Researcher: A phenylalanine on a strand of the target meets the binder through both backbone pairing and packing. The target is a STAS-like domain-containing protein from Clostridium, and the binder is a nanobody.

Target sequence: MEIMISDILQSDSAVSVNQGDVVYKQLFSEINLIKSQNTKEDIIIHFDNITDLTTAFLNNSIAKLFLNFDQEYLLSHLKFQGFTNKTHINLLKLSLSNAIIFTQSKEVN

Starting nanobody: QVQLVESGGGLVQAGGSLRLSCAASGRTGDINFMGWFRQAPGKEREFVAVVYVVDGSTDYAHSVKGRFTISRDNAKNTVYLQMNSLKPEDTAVYYCAVLLMDEEGKVRLYWGQGTQVTVSS

Modelled complex:
């Protein structure tokens, strides 16, 4: 399964919380479909053609998946490719790290 | 494949100090964070401290803030946890954790085998 963020948004900018929600809803639907089929299919999320990227977008799109899906499942199936620059990779790394730390301890107590 | 080796655990009296270390070896790739979690007997694993590789920023569980300090040696892919003012409640197995992204864009979480910290009253 390959998902192009710029195609979902019809934009080269992924900066707002609302844009994050649009991408999140599509990812949520696709992951549930793949999970219901019990397949080993990877979900490759492409950042190709994205020139503007923010943590506001990332937190409300990709990182939010960790609130609704098992972390082991997400880590075993998600791949991120097509970045236009290293600053964008670092924004994703920060957003994912925060989400994973939260999920690794959210069931404590 | 990445291997994590924790060291520095042991028995200490309340109010004492310990320093844990965790060395990452193998194909460490592009590390996102290095951190520490702990698990006491009969309890769920809980977050302790993290350092983010991209900017060196840190975060701490509320229960250890002001007493514990995390730091990293970039040249050695080694993370340290300085634990001061130890309390019996800090007794747990401490696990090193590393999050990284591989060349295919897959995110991987690695765990050490753990090191025991016992704080006597």

How do they fit together?

Modeller: That residue is Phe80, which the nanobody's CDR3 loop lies against. CDR1, CDR2 and the framework cover a helical stretch of the target that includes Lys93, Ser97, Ile101 and Gln104. Numbering is sequential along each chain, with no antibody scheme, and all mutations are in the binder. These structures and binding effects are model predictions, so experiments might show something different.

Researcher: With the starting design as the baseline, what do p.Tyr52Ser, p.Leu99Glu and p.Gly105Leu do?

Modeller: They are predicted to diminish binding greatly. In the baseline, CDR2's Tyr52 hydrogen-bonds to target Asn98, while in CDR3 Leu99 rests on target Ser97 and Ile100, and Gly105 pairs backbones with target Phe80. The mutant has no reliable placement. A charge beside Ile100 or crowding at the strand could plausibly contribute.

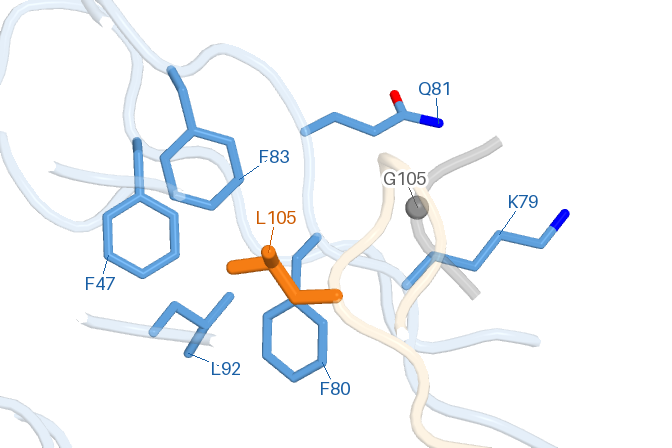
The p.Gly105Leu mutation is overlaid on the baseline pose near target Lys79, Phe80 and Gln81, with the old side chain gray, the new one orange and target residues blue. Each close-up shows one of several predicted models, with close polar atoms joined by dashes; the discussion ignores those that don't recur across predictions.

Researcher: What about p.Glu104Gln with p.Gly105Ala, both in CDR3?

Modeller: The modelled interface deteriorates sharply. Glutamine cannot keep Glu104's salt bridge to target Lys79, and alanine restricts a backbone that may need glycine's freedom. Both explanations are inferences, since the mutant's pose is uncertain.

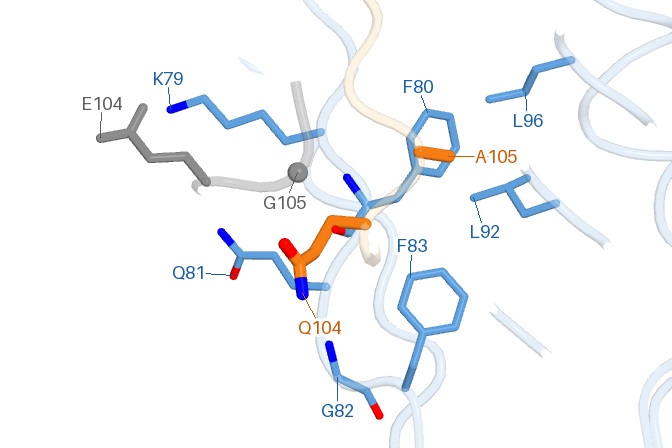
Here p.Gly105Ala and p.Glu104Gln are overlaid on the baseline pose beside target Lys79, Phe80 and Gln81.

Researcher: And p.Val50Leu in CDR2 with p.Glu104Asn?

Modeller: That pair is predicted to destabilize the complex severely. Leu50 keeps valine's contact with target Ile101, but binder Tyr52 loses its own. Asn104 only grazes the target strand, giving up the Lys79 salt bridge and a backbone hydrogen bond to Gln81.

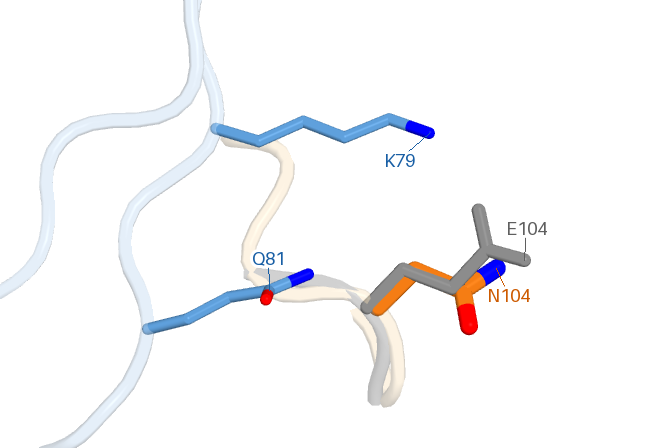
The p.Glu104Asn mutation appears with target Lys79 and Gln81.

Researcher: How do aromatics fare there, with p.Val50Phe and p.Glu104Tyr?

Modeller: Predicted binding diminishes greatly, and no dependable pose emerges. Phenylalanine may be too bulky where valine meets target Ile101, and tyrosine removes the charge facing target Lys79. This mutant cannot separate the two effects.

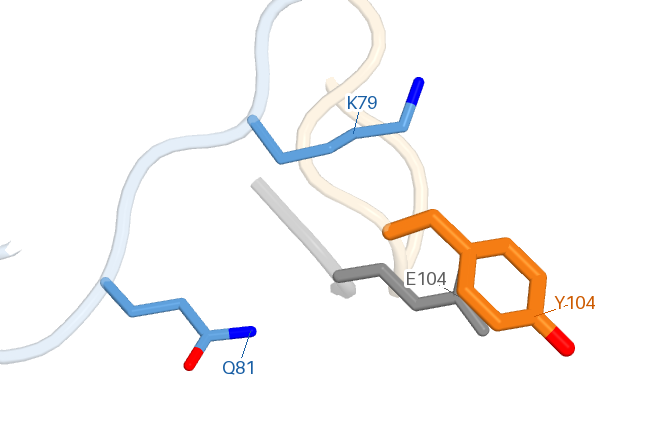
Target Lys79 and Gln81 are drawn around p.Glu104Tyr.

Researcher: Suppose p.Val50Phe comes with p.Asp30Lys in CDR1?

Modeller: The modelled interface deteriorates badly. Baseline Asp30 forms a salt bridge with target Lys93, so a lysine would presumably turn attraction into repulsion. The pose is unresolved, however, and Phe50 remains a suspect.

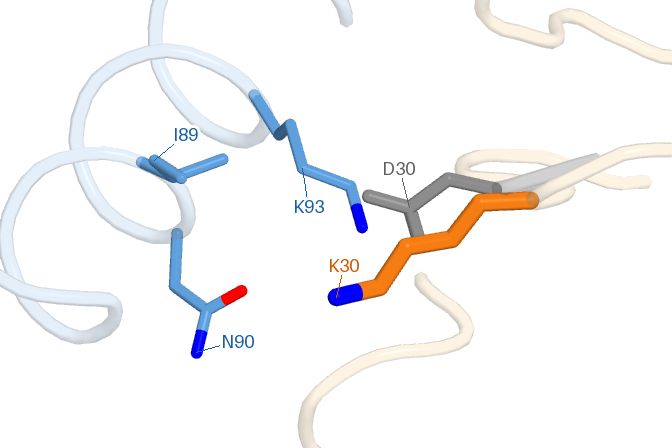
The baseline pose carries an overlay of p.Asp30Lys near target Ile89, Asn90 and Lys93.

Researcher: What follows from p.Val54His in CDR2 and p.Gly105Thr?

Modeller: They are predicted to destabilize the complex greatly. Compact Val54 sits against target Asn90, where histidine may fit poorly, and branched threonine could disturb the pairing with target Phe80. The mutant's own contacts are too uncertain to read.

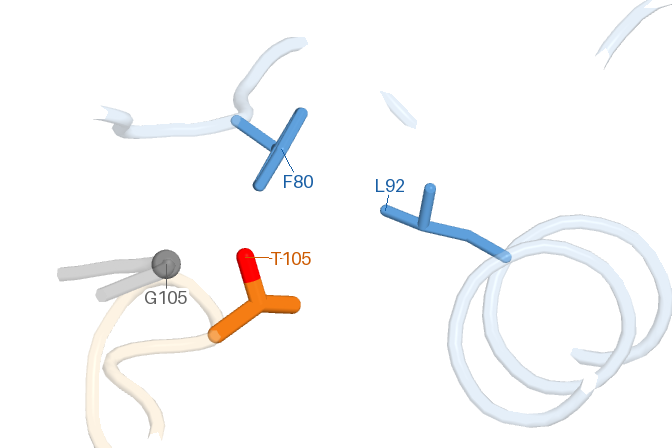
The p.Gly105Thr mutation is shown with target Phe80 and Leu92.

Researcher: And p.Asp30Thr, p.Phe33Val and p.Leu99Gln together?

Modeller: Binding is predicted to diminish steeply, with no trustworthy pose. The charge facing target Lys93 goes, as does the CDR1 ring covering target Ser97 and Ile101, while a polar amide replaces the leucine against target Ile100. Any of these could matter.

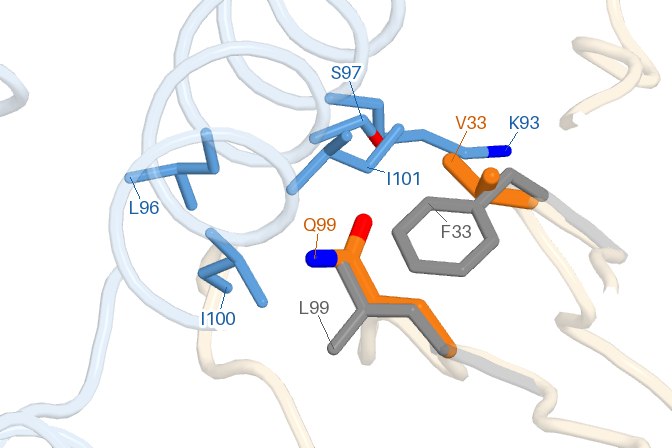
Both p.Leu99Gln and p.Phe33Val are overlaid on the baseline pose by target Ser97, Ile100 and Ile101.

Researcher: What about p.Asp30Arg with p.Leu109Ile in CDR3?

Modeller: The modelled complex is strongly destabilized, and its arrangement is unclear. Arginine may repel target Lys93, while isoleucine's branching could alter the fit that Leu109 has against target Gln104.

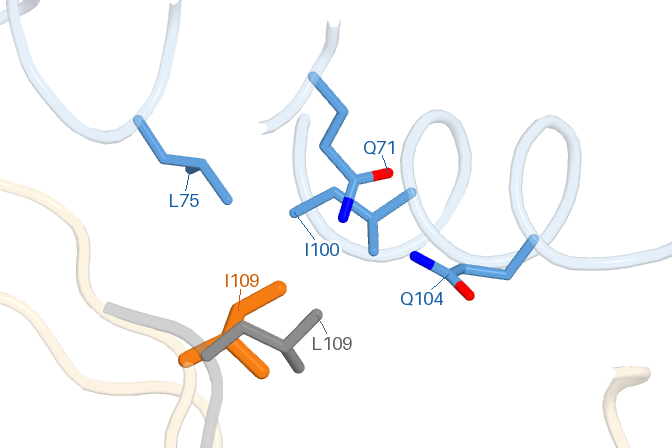
Target Gln71, Leu75, Ile100 and Gln104 accompany p.Leu109Ile.

Researcher: Within CDR3, what do p.Val107Ile and p.Leu109Gly do?

Modeller: They are predicted to diminish binding greatly. Val107 nestles against target Leu75 and Phe80, perhaps with little spare room, and glycine leaves no side chain for target Gln104. Without a credible pose, the cause stays open.

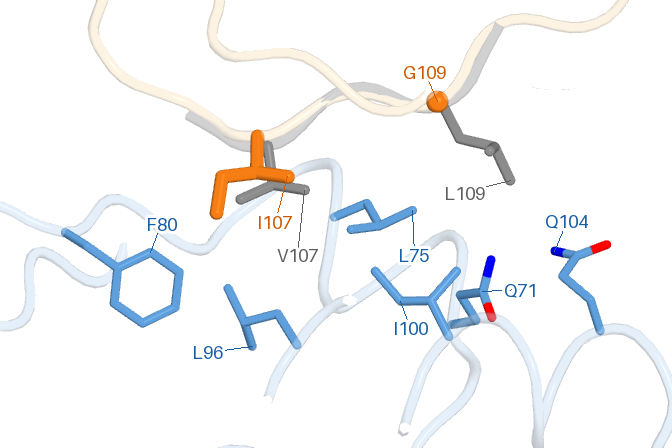
An overlay on the baseline pose shows p.Val107Ile and p.Leu109Gly near target Leu75, Phe80 and Gln104.

Researcher: How about p.Asn32Phe in CDR1, with p.Glu104Asp and p.Lys106Arg in CDR3?

Modeller: These are predicted to boost binding, and the mutant becomes the baseline. Phe32 keeps asparagine's contact with target Lys93 and reaches hydrophobic Leu96. Asp104 retains the backbone bond to target Gln81 without the Lys79 salt bridge. Arg106 keeps lysine's hydrogen bond to the target's Ser76 backbone, and adds one to the Leu75 backbone and a salt bridge to Asp42. The combined gains seem to outweigh its resting against the target's positive Lys79.

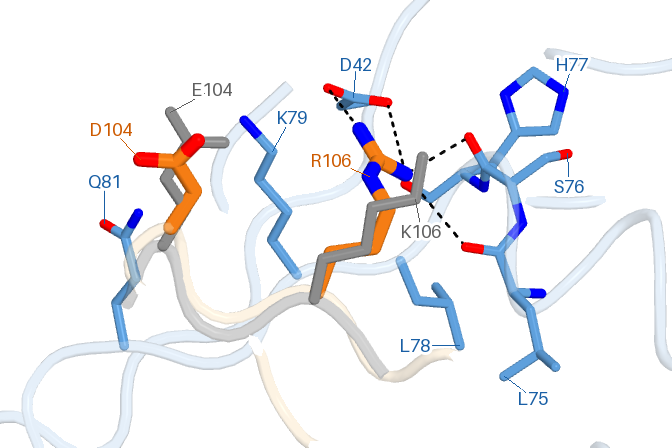
Here p.Lys106Arg and p.Glu104Asp appear with target Asp42, Ser76, Lys79 and Gln81.

Researcher: What do p.Ile31Val in CDR1 and p.Leu109Gln do on that baseline?

Modeller: The modelled interface improves, so both are carried forward. Where Ile31 only brushes target Lys93, Val31 makes a backbone hydrogen bond to it. Gln109 replaces leucine's packing with hydrogen bonds to target Gln71 and Gln104, a plausible match of amides. Binder Phe33 also gains target Ile100 and binder Val54 gains Lys93, though framework Trp111 leaves target Gln104.

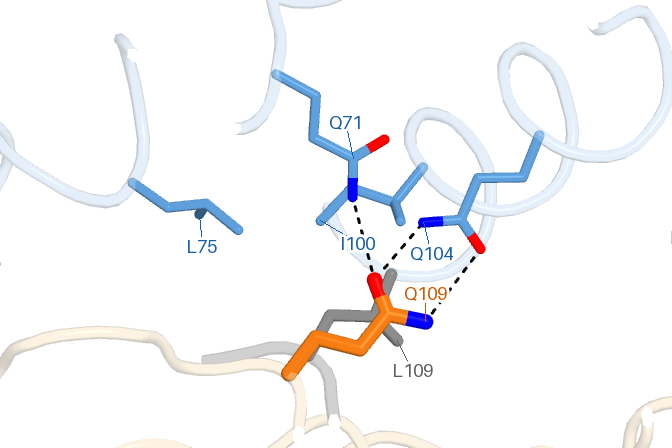
The p.Leu109Gln mutation is drawn with target Gln71, Leu75, Ile100 and Gln104.

Researcher: And p.Asp30Ser with p.Gln109Leu?

Modeller: That mutant is predicted to destabilize the complex and is set aside. Ser30 offers target Lys93 a hydrogen bond in place of a salt bridge, and Leu109 trades its predecessor's hydrogen bonds for packing on target Gln104. Framework Arg45 and Trp111 regain that glutamine, apparently without compensating.

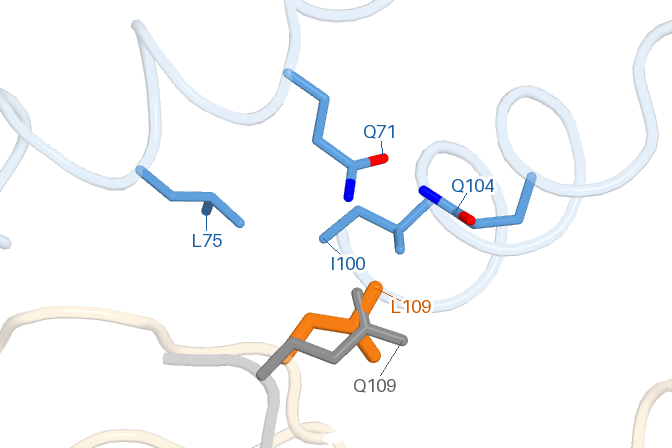
Target Gln71, Leu75, Ile100 and Gln104 surround p.Gln109Leu.

Researcher: What about p.Thr28Val in CDR1 and p.Glu103Asp in CDR3?

Modeller: Predicted binding is essentially unchanged, and the baseline stays. Neither position has a lasting contact with the target before or after, which may explain the tolerance.

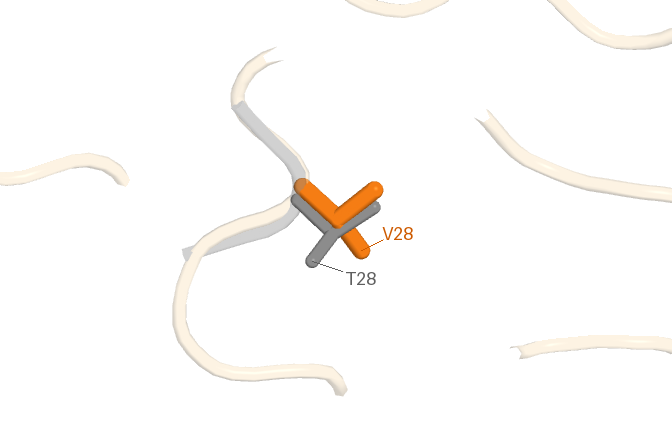
The p.Thr28Val mutation is shown with no target residue near enough to draw.

Researcher: And p.Gly29Ile in CDR1 with p.Val53Gly in CDR2?

Modeller: The modelled interface deteriorates. Neither position steadily touches the target in either form, yet their neighbours suffer: Val31 loses its backbone bond to target Lys93, and Val54 comes away from target Lys93 and Leu94. Removing or adding glycine may reshape these loops.

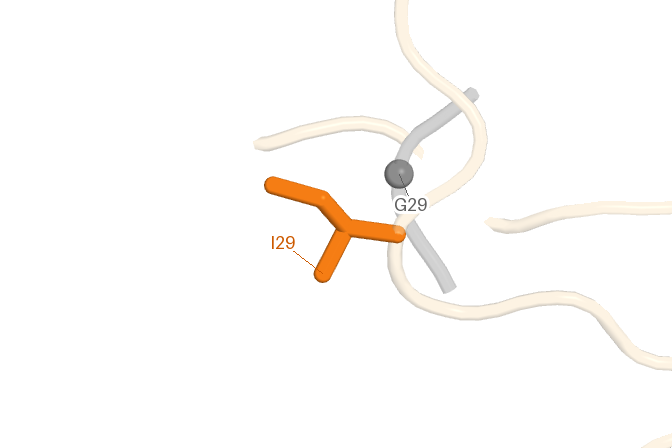
This view of p.Gly29Ile has no target residue within drawing range.

Researcher: What happens with p.Tyr52Val and p.Arg106Thr?

Modeller: The complex is predicted to be about as stable, and neither mutation is kept. Val52 retains target Ser97 but loses Ile101, while Thr106 gives up arginine's salt bridge and hydrogen bonds. New contacts may compensate, including binder Met101 against target Phe80 and a backbone bond from binder Phe32 to Ser97.

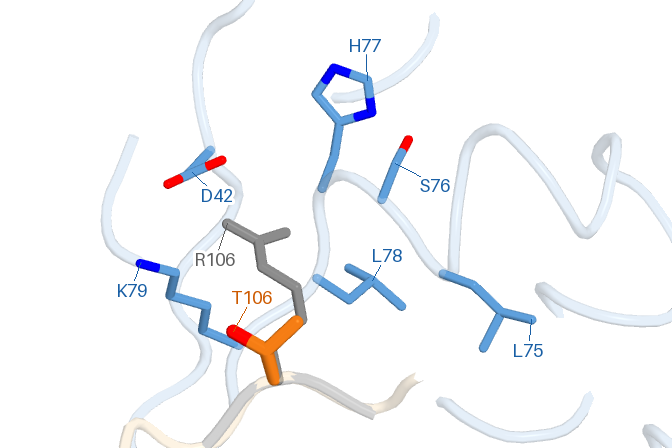
The p.Arg106Thr mutation appears near target Asp42, Leu75, Ser76 and Lys79.

Researcher: How do p.Tyr52Arg and p.Asp104Tyr fare?

Modeller: They are predicted to stabilize the complex, giving a new baseline. Arg52 stays against target Ile101 and exchanges packing on Ser97 for a hydrogen bond to Asn98, as suits a long chain with a polar tip. Tyr104 keeps the backbone bond to target Gln81, so an acid seems unnecessary there. Binder Met101 gains target Phe80, while binder Gln109 loses target Gln71. Tyr104's presence here casts more suspicion on Phe50 in their earlier pairing, although the background differs.

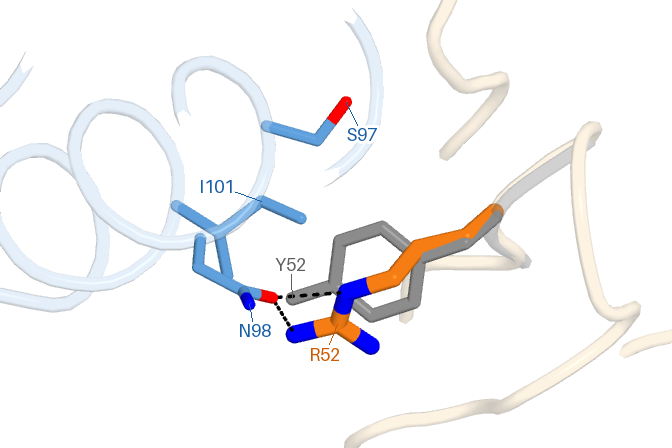
Target Ser97, Asn98 and Ile101 are shown around p.Tyr52Arg.

Researcher: What about p.Val54Gly and p.Asp59Asn in CDR2?

Modeller: Binding is predicted to diminish greatly. Glycine removes valine's packing against target Asn90, Lys93 and Leu94, whereas residue 59 only skims the target either way. CDR1 loosens too, with Asp30 losing its salt bridge and Val31 its backbone bond to target Lys93. Val54 may therefore help seat both loops.

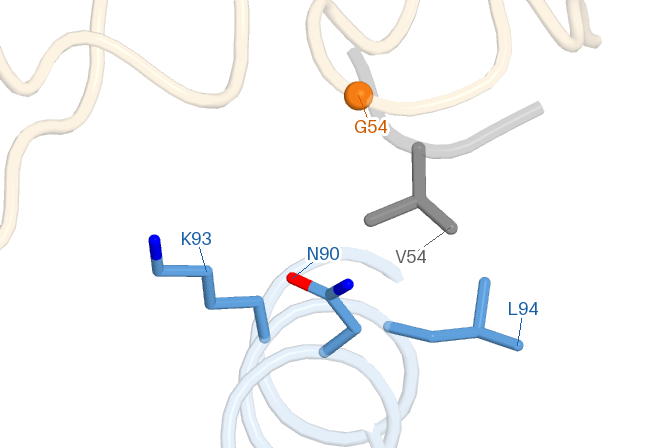
The p.Val54Gly mutation is drawn beside target Asn90, Lys93 and Leu94.

Researcher: And p.Phe32Gly, p.Met101Ile and p.Arg106Trp?

Modeller: The modelled interface deteriorates, leaving the baseline in place. Gly32 loses target Leu96 and hardly reaches Lys93. In CDR3, residue 101 shifts from target Phe80 to Leu92. Trp106 lies against target Asp42, His77, Leu78 and Lys79 but cannot form a salt bridge, and binder Tyr104 loses its bond to target Gln81. The new packing apparently falls short of these losses.

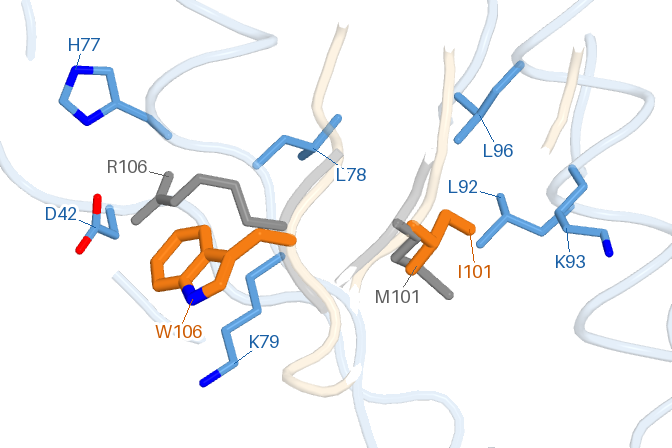
Here p.Arg106Trp and p.Met101Ile appear with target Asp42, His77, Lys79 and Leu92.

Researcher: Which design comes out best overall?

Modeller: The one carrying p.Ile31Val, p.Asn32Phe, p.Tyr52Arg, p.Glu104Tyr, p.Lys106Arg and p.Leu109Gln relative to the start. Together they are predicted to boost binding greatly, with a confidently modelled interface.

Its sequence is: QVQLVESGGGLVQAGGSLRLSCAASGRTGDVFFMGWFRQAPGKEREFVAVVRVVDGSTDYAHSVKGRFTISRDNAKNTVYLQMNSLKPEDTAVYYCAVLLMDEYGRVRQYWGQGTQVTVSS

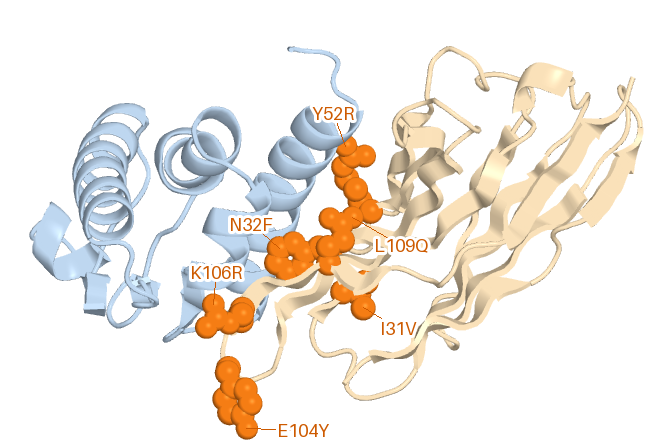
The whole final complex has the target in pale blue and the binder in pale orange, with side chains that differ from the start as orange spheres.

Researcher: What does this target want from a binder?

Modeller: The mutations come in groups, so individual preferences are inferences. Around target Lys93, the predictions favor an acidic Asp30, a backbone bond from Val31, and hydrophobic cover from Phe32 and Val54. Target Ile100 and Ile101 suit the binder's nonpolar Phe33, Val50 and Leu99, while target Asn98 and Gln104 take hydrogen bonds from Arg52 and Gln109.

At target Phe80, they favor Gly105 for backbone pairing, with binder Met101 and Val107 packed alongside. Binder position 104 seems to need its backbone bond more than a charge. Arg106 complements target Asp42, although a mutant with Thr106 and Val52 holds level.

The predictions disfavor mutants that remove the acid at binder position 30, enlarge Val50, replace Gly105, or strip positions 32, 54 or 109 to glycine. Even away from the contacts, they favor leaving the glycine pattern of CDR1 and CDR2 as it is.